Client: The target is a CopY family transcriptional regulator from Eubacteriales: MRRLPDSELELMMIIWDAGRPVTRTEIEERMPRDRQLSATTILSFLSRLEEKGFVRIRKEGRSNVYEPLIEKKAYLREESRSIWKRLYQNSVGNFVAALGQGEELTDQDLDELQNFLNQKRKERG
The starting minibinder, our first parent, is: MSEFEELGKIAEKLIKYIKDPKVKKEARRLNRFLVEMMDPELFDKVLDEFERILDELVEKGLWKPKRRNQ

Backbone model:
Amino acid sequence: MRRLPDSELELMMIIWDAGRPVTRTEIEERMPRDRQLSATTILSFLSRLEEKGFVRIRKEGRSNVYEPLIEKKAYLREESRSIWKRLYQNSVGNFVAALGQGEELTDQDLDELQNFLNQKRKERG
Amino acid sequence: MSEFEELGKIAEKLIKYIKDPKVKKEARRLNRFLVEMMDPELFDKVLDEFERILDELVEKGLWKPKRRNQ
């Protein structure tokens, strides 16, 4: 399954969350105001998504509608596993470096995390 | 608030301290997916990783917990 660039993923999130086939205009209306794209740019990204097998274009009345071919949870699960593999080896080192260099991460934040972990350990095991 | 949303909020507090913009972006994407999917397997992996982080911080003398229960 292909990894989506952020712009294509944001369009797919709109398409998945609509719960029904949607037009380019409906996609455009649901985009955040600070990230509005031209109709031509949206159509270009939708064409890339179709080429990658993420959406199907279908005629409904006078308009094209776009519907997902890949299930949201299937994509998110696969991408999450891929991201996890890339992050796992570096996660501890990132936080050790942050504390050692700047002390921006507070003891209160760490105590909060420890309390959450203690609670979940009791519940799970 | 679900346990996934609660973990996601705690994770965001940690993510903002990541200096590498590529790593920070990936961590935020993963955190978004954790909350969206509510996948128990991913939840447990994140919990295990956070335990490892806290253990390492204590071992290196960078943090002293008020109460560290096993």
């Amino acid at each position: 399954m292909r990894r989506l660039p952020d712009s294509e993923l944001e369009l797919m999130m709109i398409i998945w969350d609509a719960g029904r086939p949607v037009t380019r205009t409906e996609i455009e209306e649901r985009m955040p105001r600070d990230r509005q794209l031209s109709a031509t740019t949206i159509l270009s990204f939708l064409s890339r998504l179709e080429e990658k097998g993420f959406v199907r274009i279908r005629k409904e009345g006078r308009s094209n509608v776009y519907e997902p071919l890949i299930e949201k949870k299937a994509y998110l699960r696969e991408e999450s596993r891929s991201i996890w593999k890339r992050l796992y080896q570096n996660s501890v080192g990132n936080f050790v470096a942050a504390l050692g260099q700047g002390e921006e991460l507070t003891d209160q934040d760490l105590d909060e995390l420890q309390n959450f972990l203690n609670q979940k350990r009791k519940e799970r095991g | 608030m679900s346990e996934f949303e609660e973990l996601g909020k705690i994770a965001e507090k940690l993510i903002k301290y990541i200096k590498d913009p590529k790593v920070k972006k990936e961590a935020r994407r993963l955190n978004r997916f954790l909350v969206e999917m509510m996948d128990p397997e991913l939840f447990d992996k994140v919990l295990d990783e956070f335990e490892r982080i806290l253990d390492e911080l204590v071992e290196k003398g960078l943090w002293k917990p008020k109460r560290r229960n096993q």
Where do they meet?

Consultant: Mostly on target helices, where hydrophobic residues such as Leu76, Trp84, Phe95 and Phe116 lie among charged ones. Every structure and binding outcome here is a computed prediction, with no assay behind it. Substitutions are always in the binder, and the residues they contact are the target's.

Client: Consider arginine 29 to tyrosine and glutamate 51 to arginine. The arginine pairs with Asp6 and Glu79 and hydrogen-bonds to Leu4's backbone; the glutamate touches Leu117. Does binding rise, fall or hold?

Consultant: It is predicted to fall sharply, with no reliable bound arrangement. Tyrosine cannot form those salt bridges, a plausible cause, though either substitution could be responsible.

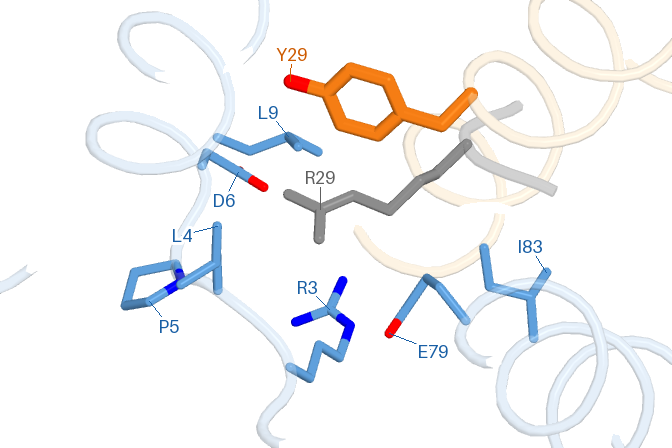
Arginine 29 to tyrosine near target Leu4, Asp6 and Glu79, with the old side chain gray, the new orange and the target blue. Here and below, any dashes link polar atoms that lie close in one sampled model; the description keeps to bonds found in a majority of the models.

Client: Is binding worse after glutamate 6 to glutamine, lysine 25 to asparagine, methionine 37 to threonine and lysine 45 to tyrosine? The originals contact Phe116, Asp6, Leu76 plus Arg77, and Trp84, respectively.

Consultant: Yes, predicted binding is far worse. Glutamine keeps Phe116 and tyrosine adds Arg81, but asparagine loses the salt bridge and threonine, perhaps too short, misses Arg77.

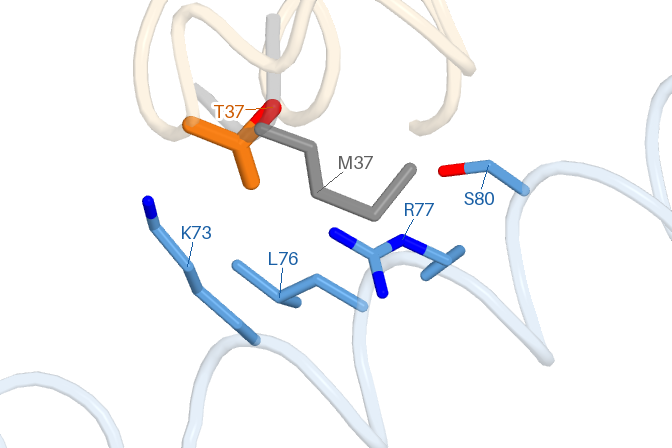
Methionine 37 to threonine near target Leu76 and Arg77.

Client: Glutamate 26 pairs with Arg3 and Arg86, while tryptophan 63 covers Leu110 and hydrogen-bonds to Asp111. Do glutamate 26 to phenylalanine and tryptophan 63 to histidine weaken binding?

Consultant: Yes, it is modelled as much weaker. Both salt bridges go, and histidine bonds to Asp107 instead, releasing Asp111 and Gln114. Lost charge pairing and a smaller ring may both matter.

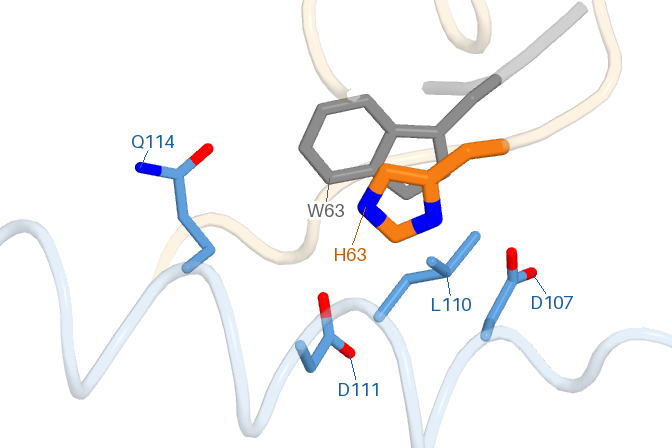
Tryptophan 63 to histidine near target Asp107, Leu110 and Asp111.

Client: Tell me whether leucine 14 to phenylalanine and leucine 54 to asparagine leave binding better or worse. The first sits against Phe95 and Leu105, the second against Leu110, Leu113 and Gln114.

Consultant: Neither; the predictions are about equal. Asparagine shifts to Leu117, while phenylalanine reaches Leu110 and Leu113, possibly compensating. The parent stays.

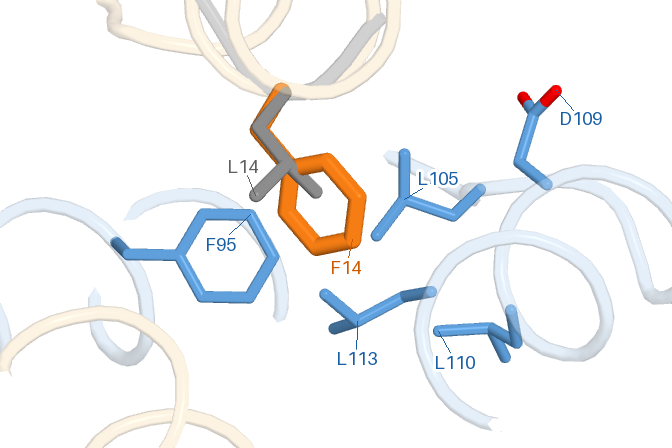
Leucine 14 to phenylalanine near target Phe95, Leu110 and Leu113.

Client: Take isoleucine 18 to glutamine and leucine 30 to asparagine. The isoleucine meets Asn94 and Phe95; the leucine, Ser80, Ile83 and Trp84. What happens to binding?

Consultant: It drops steeply in the prediction, and no dependable complex emerges. Polar amides probably suit these oily surfaces poorly.

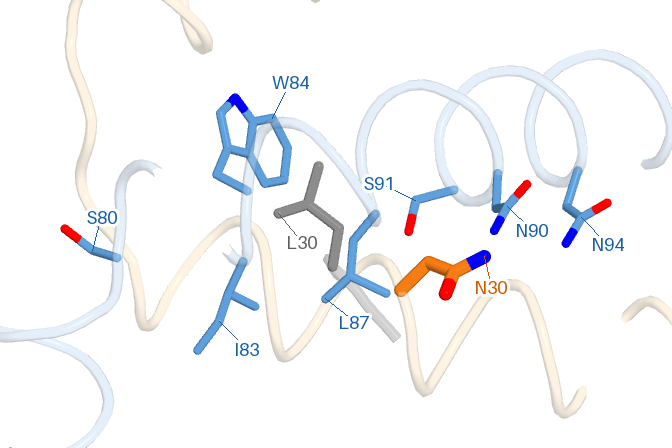
Leucine 30 to asparagine near target Ile83 and Trp84.

Client: Is the variant with isoleucine 10 to tyrosine and aspartate 39 to tyrosine worse? The isoleucine lies against Leu113 and Phe116; the aspartate grazes Arg77.

Consultant: Yes, it is expected to bind worse. The rings reach Glu112 and Arg77, respectively, but binder Lys13 loses its salt bridge to Glu112. Their bulk may displace neighbors.

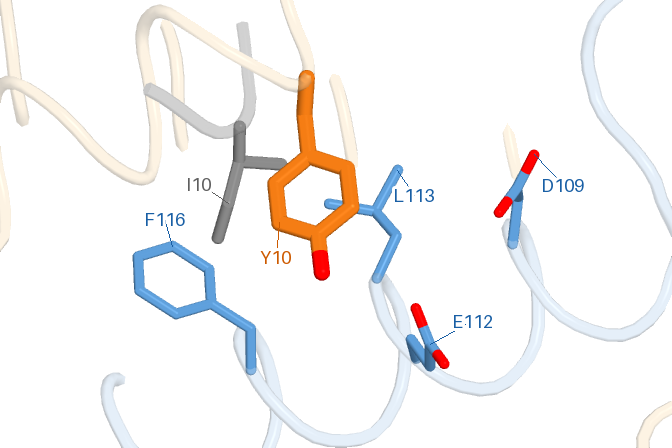
Isoleucine 10 to tyrosine near target Glu112, Leu113 and Phe116.

Client: Might lysine 13 to arginine, glutamate 26 to lysine, leucine 42 to tyrosine and asparagine 69 to glutamine weaken binding? The first pairs with Glu112, the second with Arg3 and Arg86; the others hardly reach the target.

Consultant: Yes, greatly, by prediction. Arginine switches to Asp109, tyrosine meets Ser80 and glutamine stays peripheral. I suspect the new lysine, which loses both salt bridges and brings positive charge toward arginines.

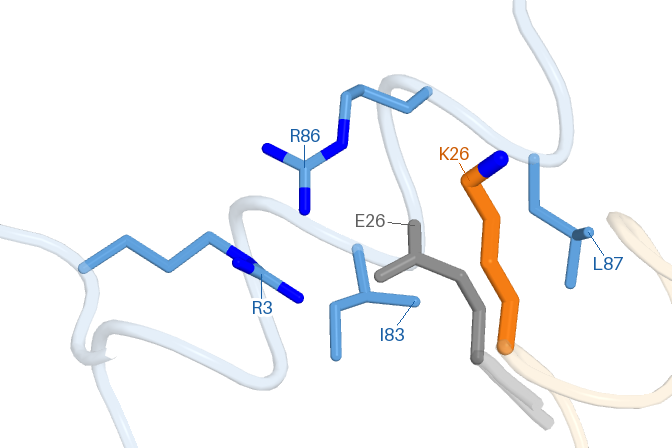
Glutamate 26 to lysine near target Arg3 and Arg86.

Client: Better or worse with glutamate 26 to aspartate and glutamate 49 to leucine? Position 26 has those arginine partners; 49 touches Trp84 and Tyr88 and hydrogen-bonds to Ser91.

Consultant: Better, as computed, and this becomes the parent. Aspartate keeps both salt bridges. Leucine trades Ser91 for Leu87 and probably suits the aromatic surroundings better than a charge does.

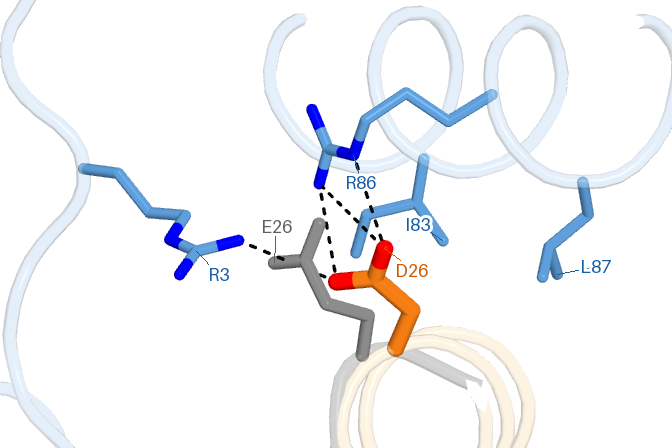
Glutamate 26 to aspartate near target Arg3 and Arg86.

Client: Consider aspartate 26 to glutamine, glutamate 36 to isoleucine, glutamate 51 to aspartate and arginine 52 to glutamate. The originals pair with Arg3 and Arg86, Lys72, and Arg121, respectively, while the last bonds to Tyr88's backbone. Is binding raised, lowered or preserved?

Consultant: Preserved, in the prediction, so the parent stays. Positions 26 and 36 lose their salt bridges, isoleucine meets Leu76, and the others keep Arg121 and Tyr88. Charge at 26 therefore seems dispensable in this combination.

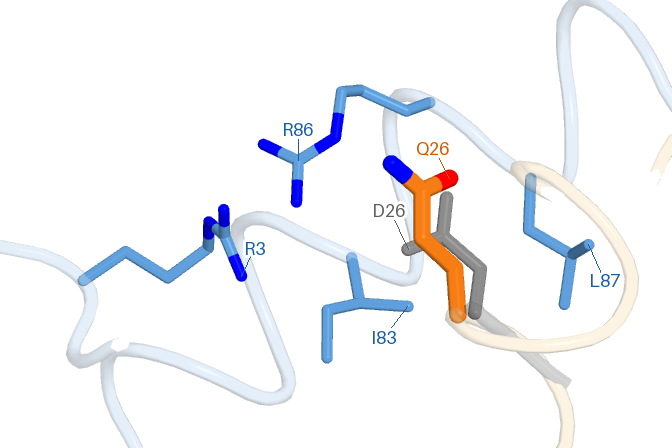
Aspartate 26 to glutamine near target Arg3, Ile83 and Arg86.

Client: Is binding worse after valine 23 to isoleucine and glutamate 51 to aspartate? The valine touches Phe95; the glutamate, Leu117 and Arg121.

Consultant: No, it is modelled as about the same. Isoleucine moves to Ser91 and Asn94, and aspartate retains the salt bridge. These conservative substitutions seem tolerated, but neither is kept.

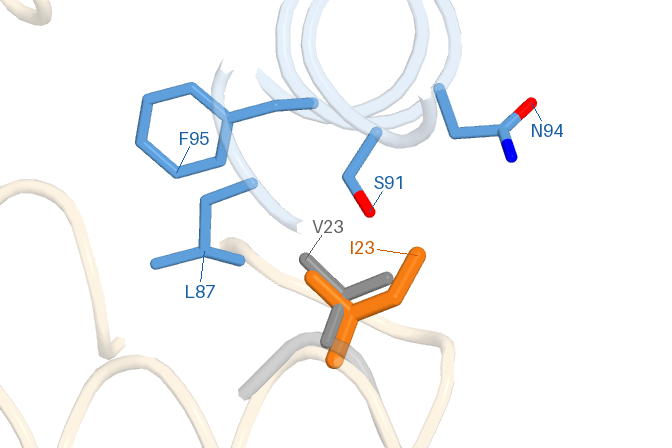
Valine 23 to isoleucine near target Ser91, Asn94 and Phe95.

Client: Tyrosine 17 skims Ala98, Leu99 and Leu105, and lysine 45 rests on Trp84. Do tyrosine 17 to histidine and lysine 45 to methionine weaken binding?

Consultant: No, predicted binding is equivalent, and the parent stands. Histidine meets Glu104 and Leu105; methionine adds Arg81 and keeps Trp84, suggesting that contact needs no charge.

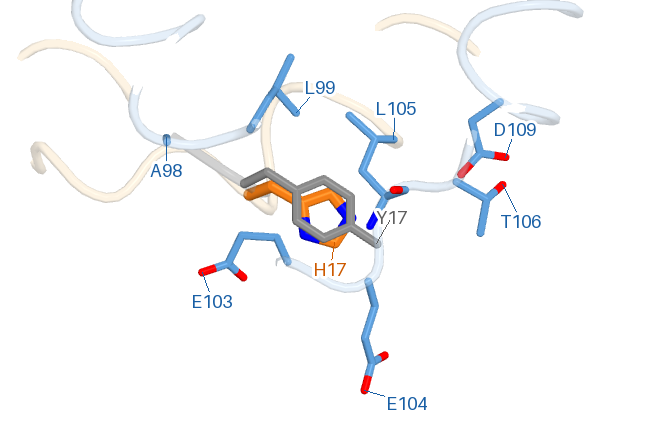
Tyrosine 17 to histidine near target Glu104 and Leu105.

Client: Better or worse with phenylalanine 50 to asparagine, leucine 54 to glutamate, glutamate 56 to arginine and arginine 68 to histidine? The first two share Leu113, the third touches Val92, and the last has no regular partner.

Consultant: Worse, the prediction says. Asparagine loses Leu117, glutamate turns toward Leu117 and Arg121, arginine adds Val96, and histidine stays free. Since an earlier variant tolerates a polar residue at 54, losing the phenylalanine or adding that charge may be the cost.

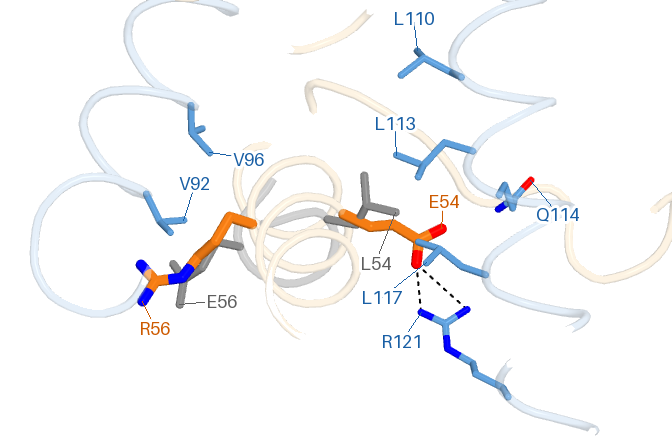
Leucine 54 to glutamate and glutamate 56 to arginine near target Val92, Leu113 and Arg121.

Client: Take glutamate 3 to arginine, glutamate 36 to lysine, glutamate 41 to aspartate and leucine 57 to arginine. The first two pair with Lys120 and Lys72, the third lacks a lasting contact, and the leucine meets Val96 and Leu110. Does binding rise, fall or hold?

Consultant: It falls heavily in the model. Both salt bridges vanish, the new lysine sits near Lys72, and position 57 carries a charge against Leu105 and Leu110. Repulsion and a charge among leucines could each hurt.

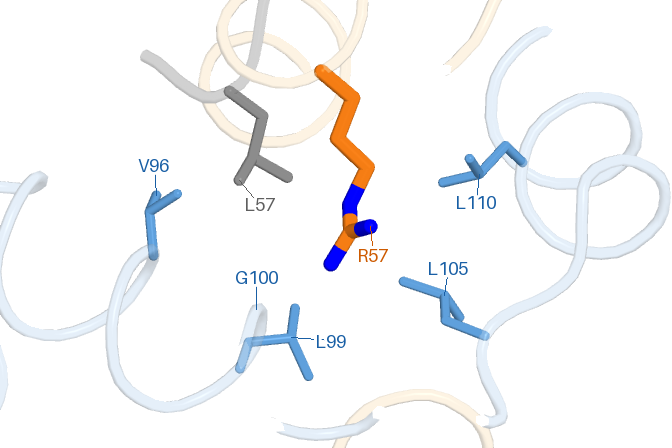
Leucine 57 to arginine near target Val96, Leu105 and Leu110.

Client: Is binding worse after valine 23 to isoleucine and lysine 25 to methionine? The valine touches Phe95; the lysine now sits near the like-charged Arg3.

Consultant: No, about the same is expected, so the parent stays. Isoleucine meets Asn94, and methionine only brushes Arg3 and Asp6. Removing that like charge brings no evident gain.

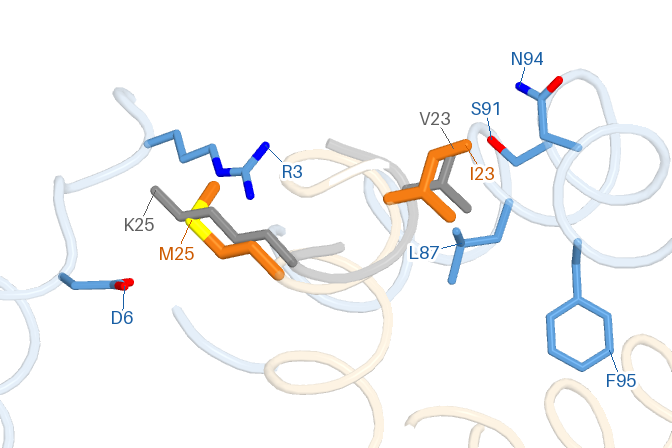
Valine 23 to isoleucine and lysine 25 to methionine near target Asn94, Arg3 and Asp6.

Client: Might isoleucine 18 to valine and methionine 37 to leucine weaken binding? The former touches Phe95; the latter, Leu76 and Arg77.

Consultant: No, it is predicted to be stronger, making this the parent. Valine keeps Phe95, and leucine adds Lys73. Unlike threonine, leucine may offer enough hydrocarbon to cover Leu76 and the long basic side chains beside it.

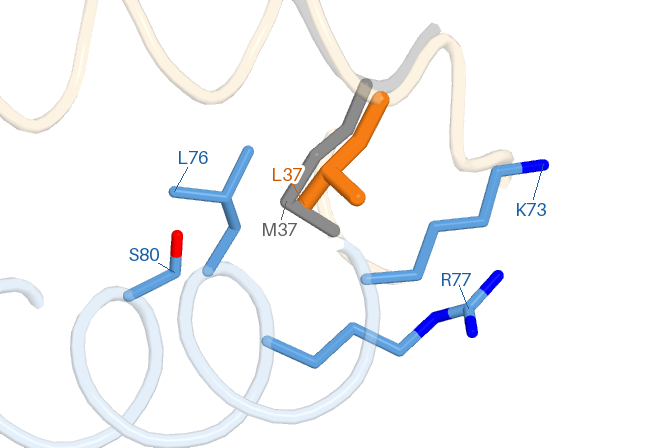
Methionine 37 to leucine near target Lys73, Leu76 and Arg77.

Client: Better or worse with isoleucine 10 to leucine and aspartate 44 to asparagine? The isoleucine meets Leu113 and Phe116; the aspartate pairs with Arg124.

Consultant: Neither; computed binding is about level, and the parent stands. Leucine keeps both partners and adds Glu112. Asparagine loses the salt bridge, which apparently matters little.

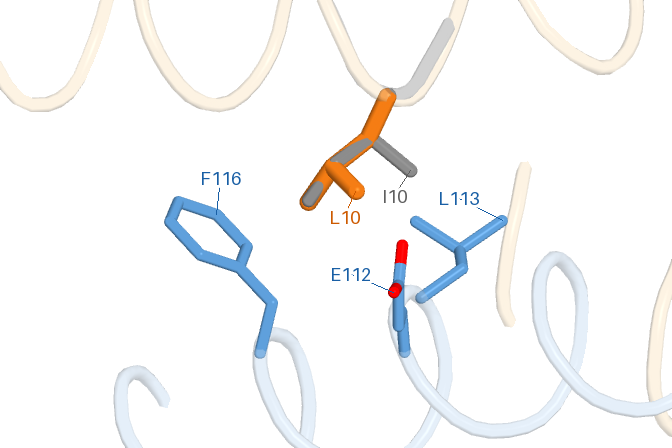
Isoleucine 10 to leucine near target Glu112, Leu113 and Phe116.

Client: Consider glutamate 3 to proline, tyrosine 17 to histidine, aspartate 44 to asparagine and leucine 57 to alanine. The glutamate pairs with Lys120 and Arg124, the aspartate with Arg124; the tyrosine touches Glu104 and Leu105, the leucine Val96, Leu99 and Leu110. Is binding raised, lowered or preserved?

Consultant: Raised, by prediction, and all are kept. Proline meets Phe116, histidine Ala98 and Glu104, and asparagine Lys120, while alanine hardly makes contact. Proline's nonpolar ring may help, but the contacts don't fully explain the gain.

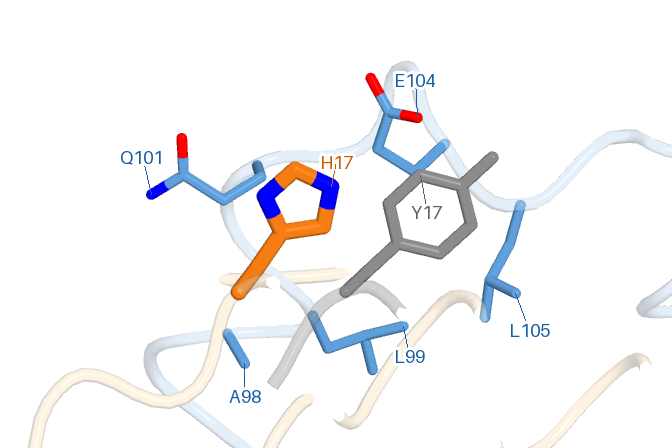
Tyrosine 17 to histidine near target Ala98 and Glu104.

Client: Which design is best overall?

Consultant: That one, predicted to bind far better than the start: MSPFEELGKIAEKLIKHVKDPKVKKDARRLNRFLVELMDPELFNKVLDLFERILDEAVEKGLWKPKRRNQ

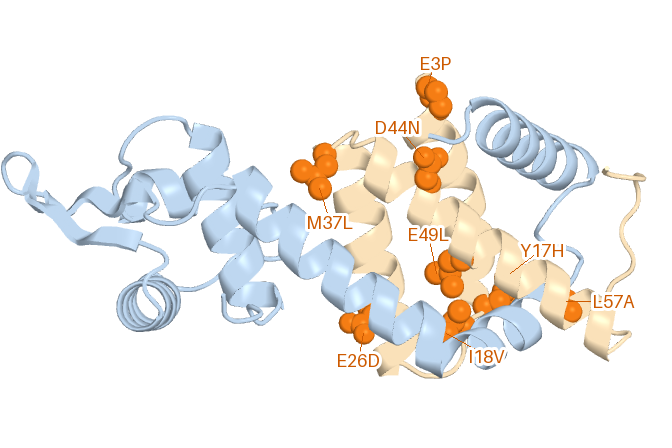
The final complex, with the target pale blue, the binder pale orange and changed side chains as orange spheres.

Client: What does this target want from a binder?

Consultant: The predictions favor hydrophobic side chains along its helices: binder Leu37 on target Leu76, binder Leu30 on target Ile83 and Trp84, binder Leu49 on target Leu87 and Tyr88, binder Val18 on target Phe95, and binder Ile10 and Phe50 on target Leu113. For charges, they favor binder Arg29 between target Asp6 and Glu79, and binder Asp26 beside target Arg3 and Arg86, although glutamine there is tolerated in one combination.

They disfavor polar replacements at binder positions 18, 30, 37 and 50, tyrosine at 10, and positive charges at 3, 26, 36 and 57. Because substitutions always come in groups, each single-position preference remains an inference.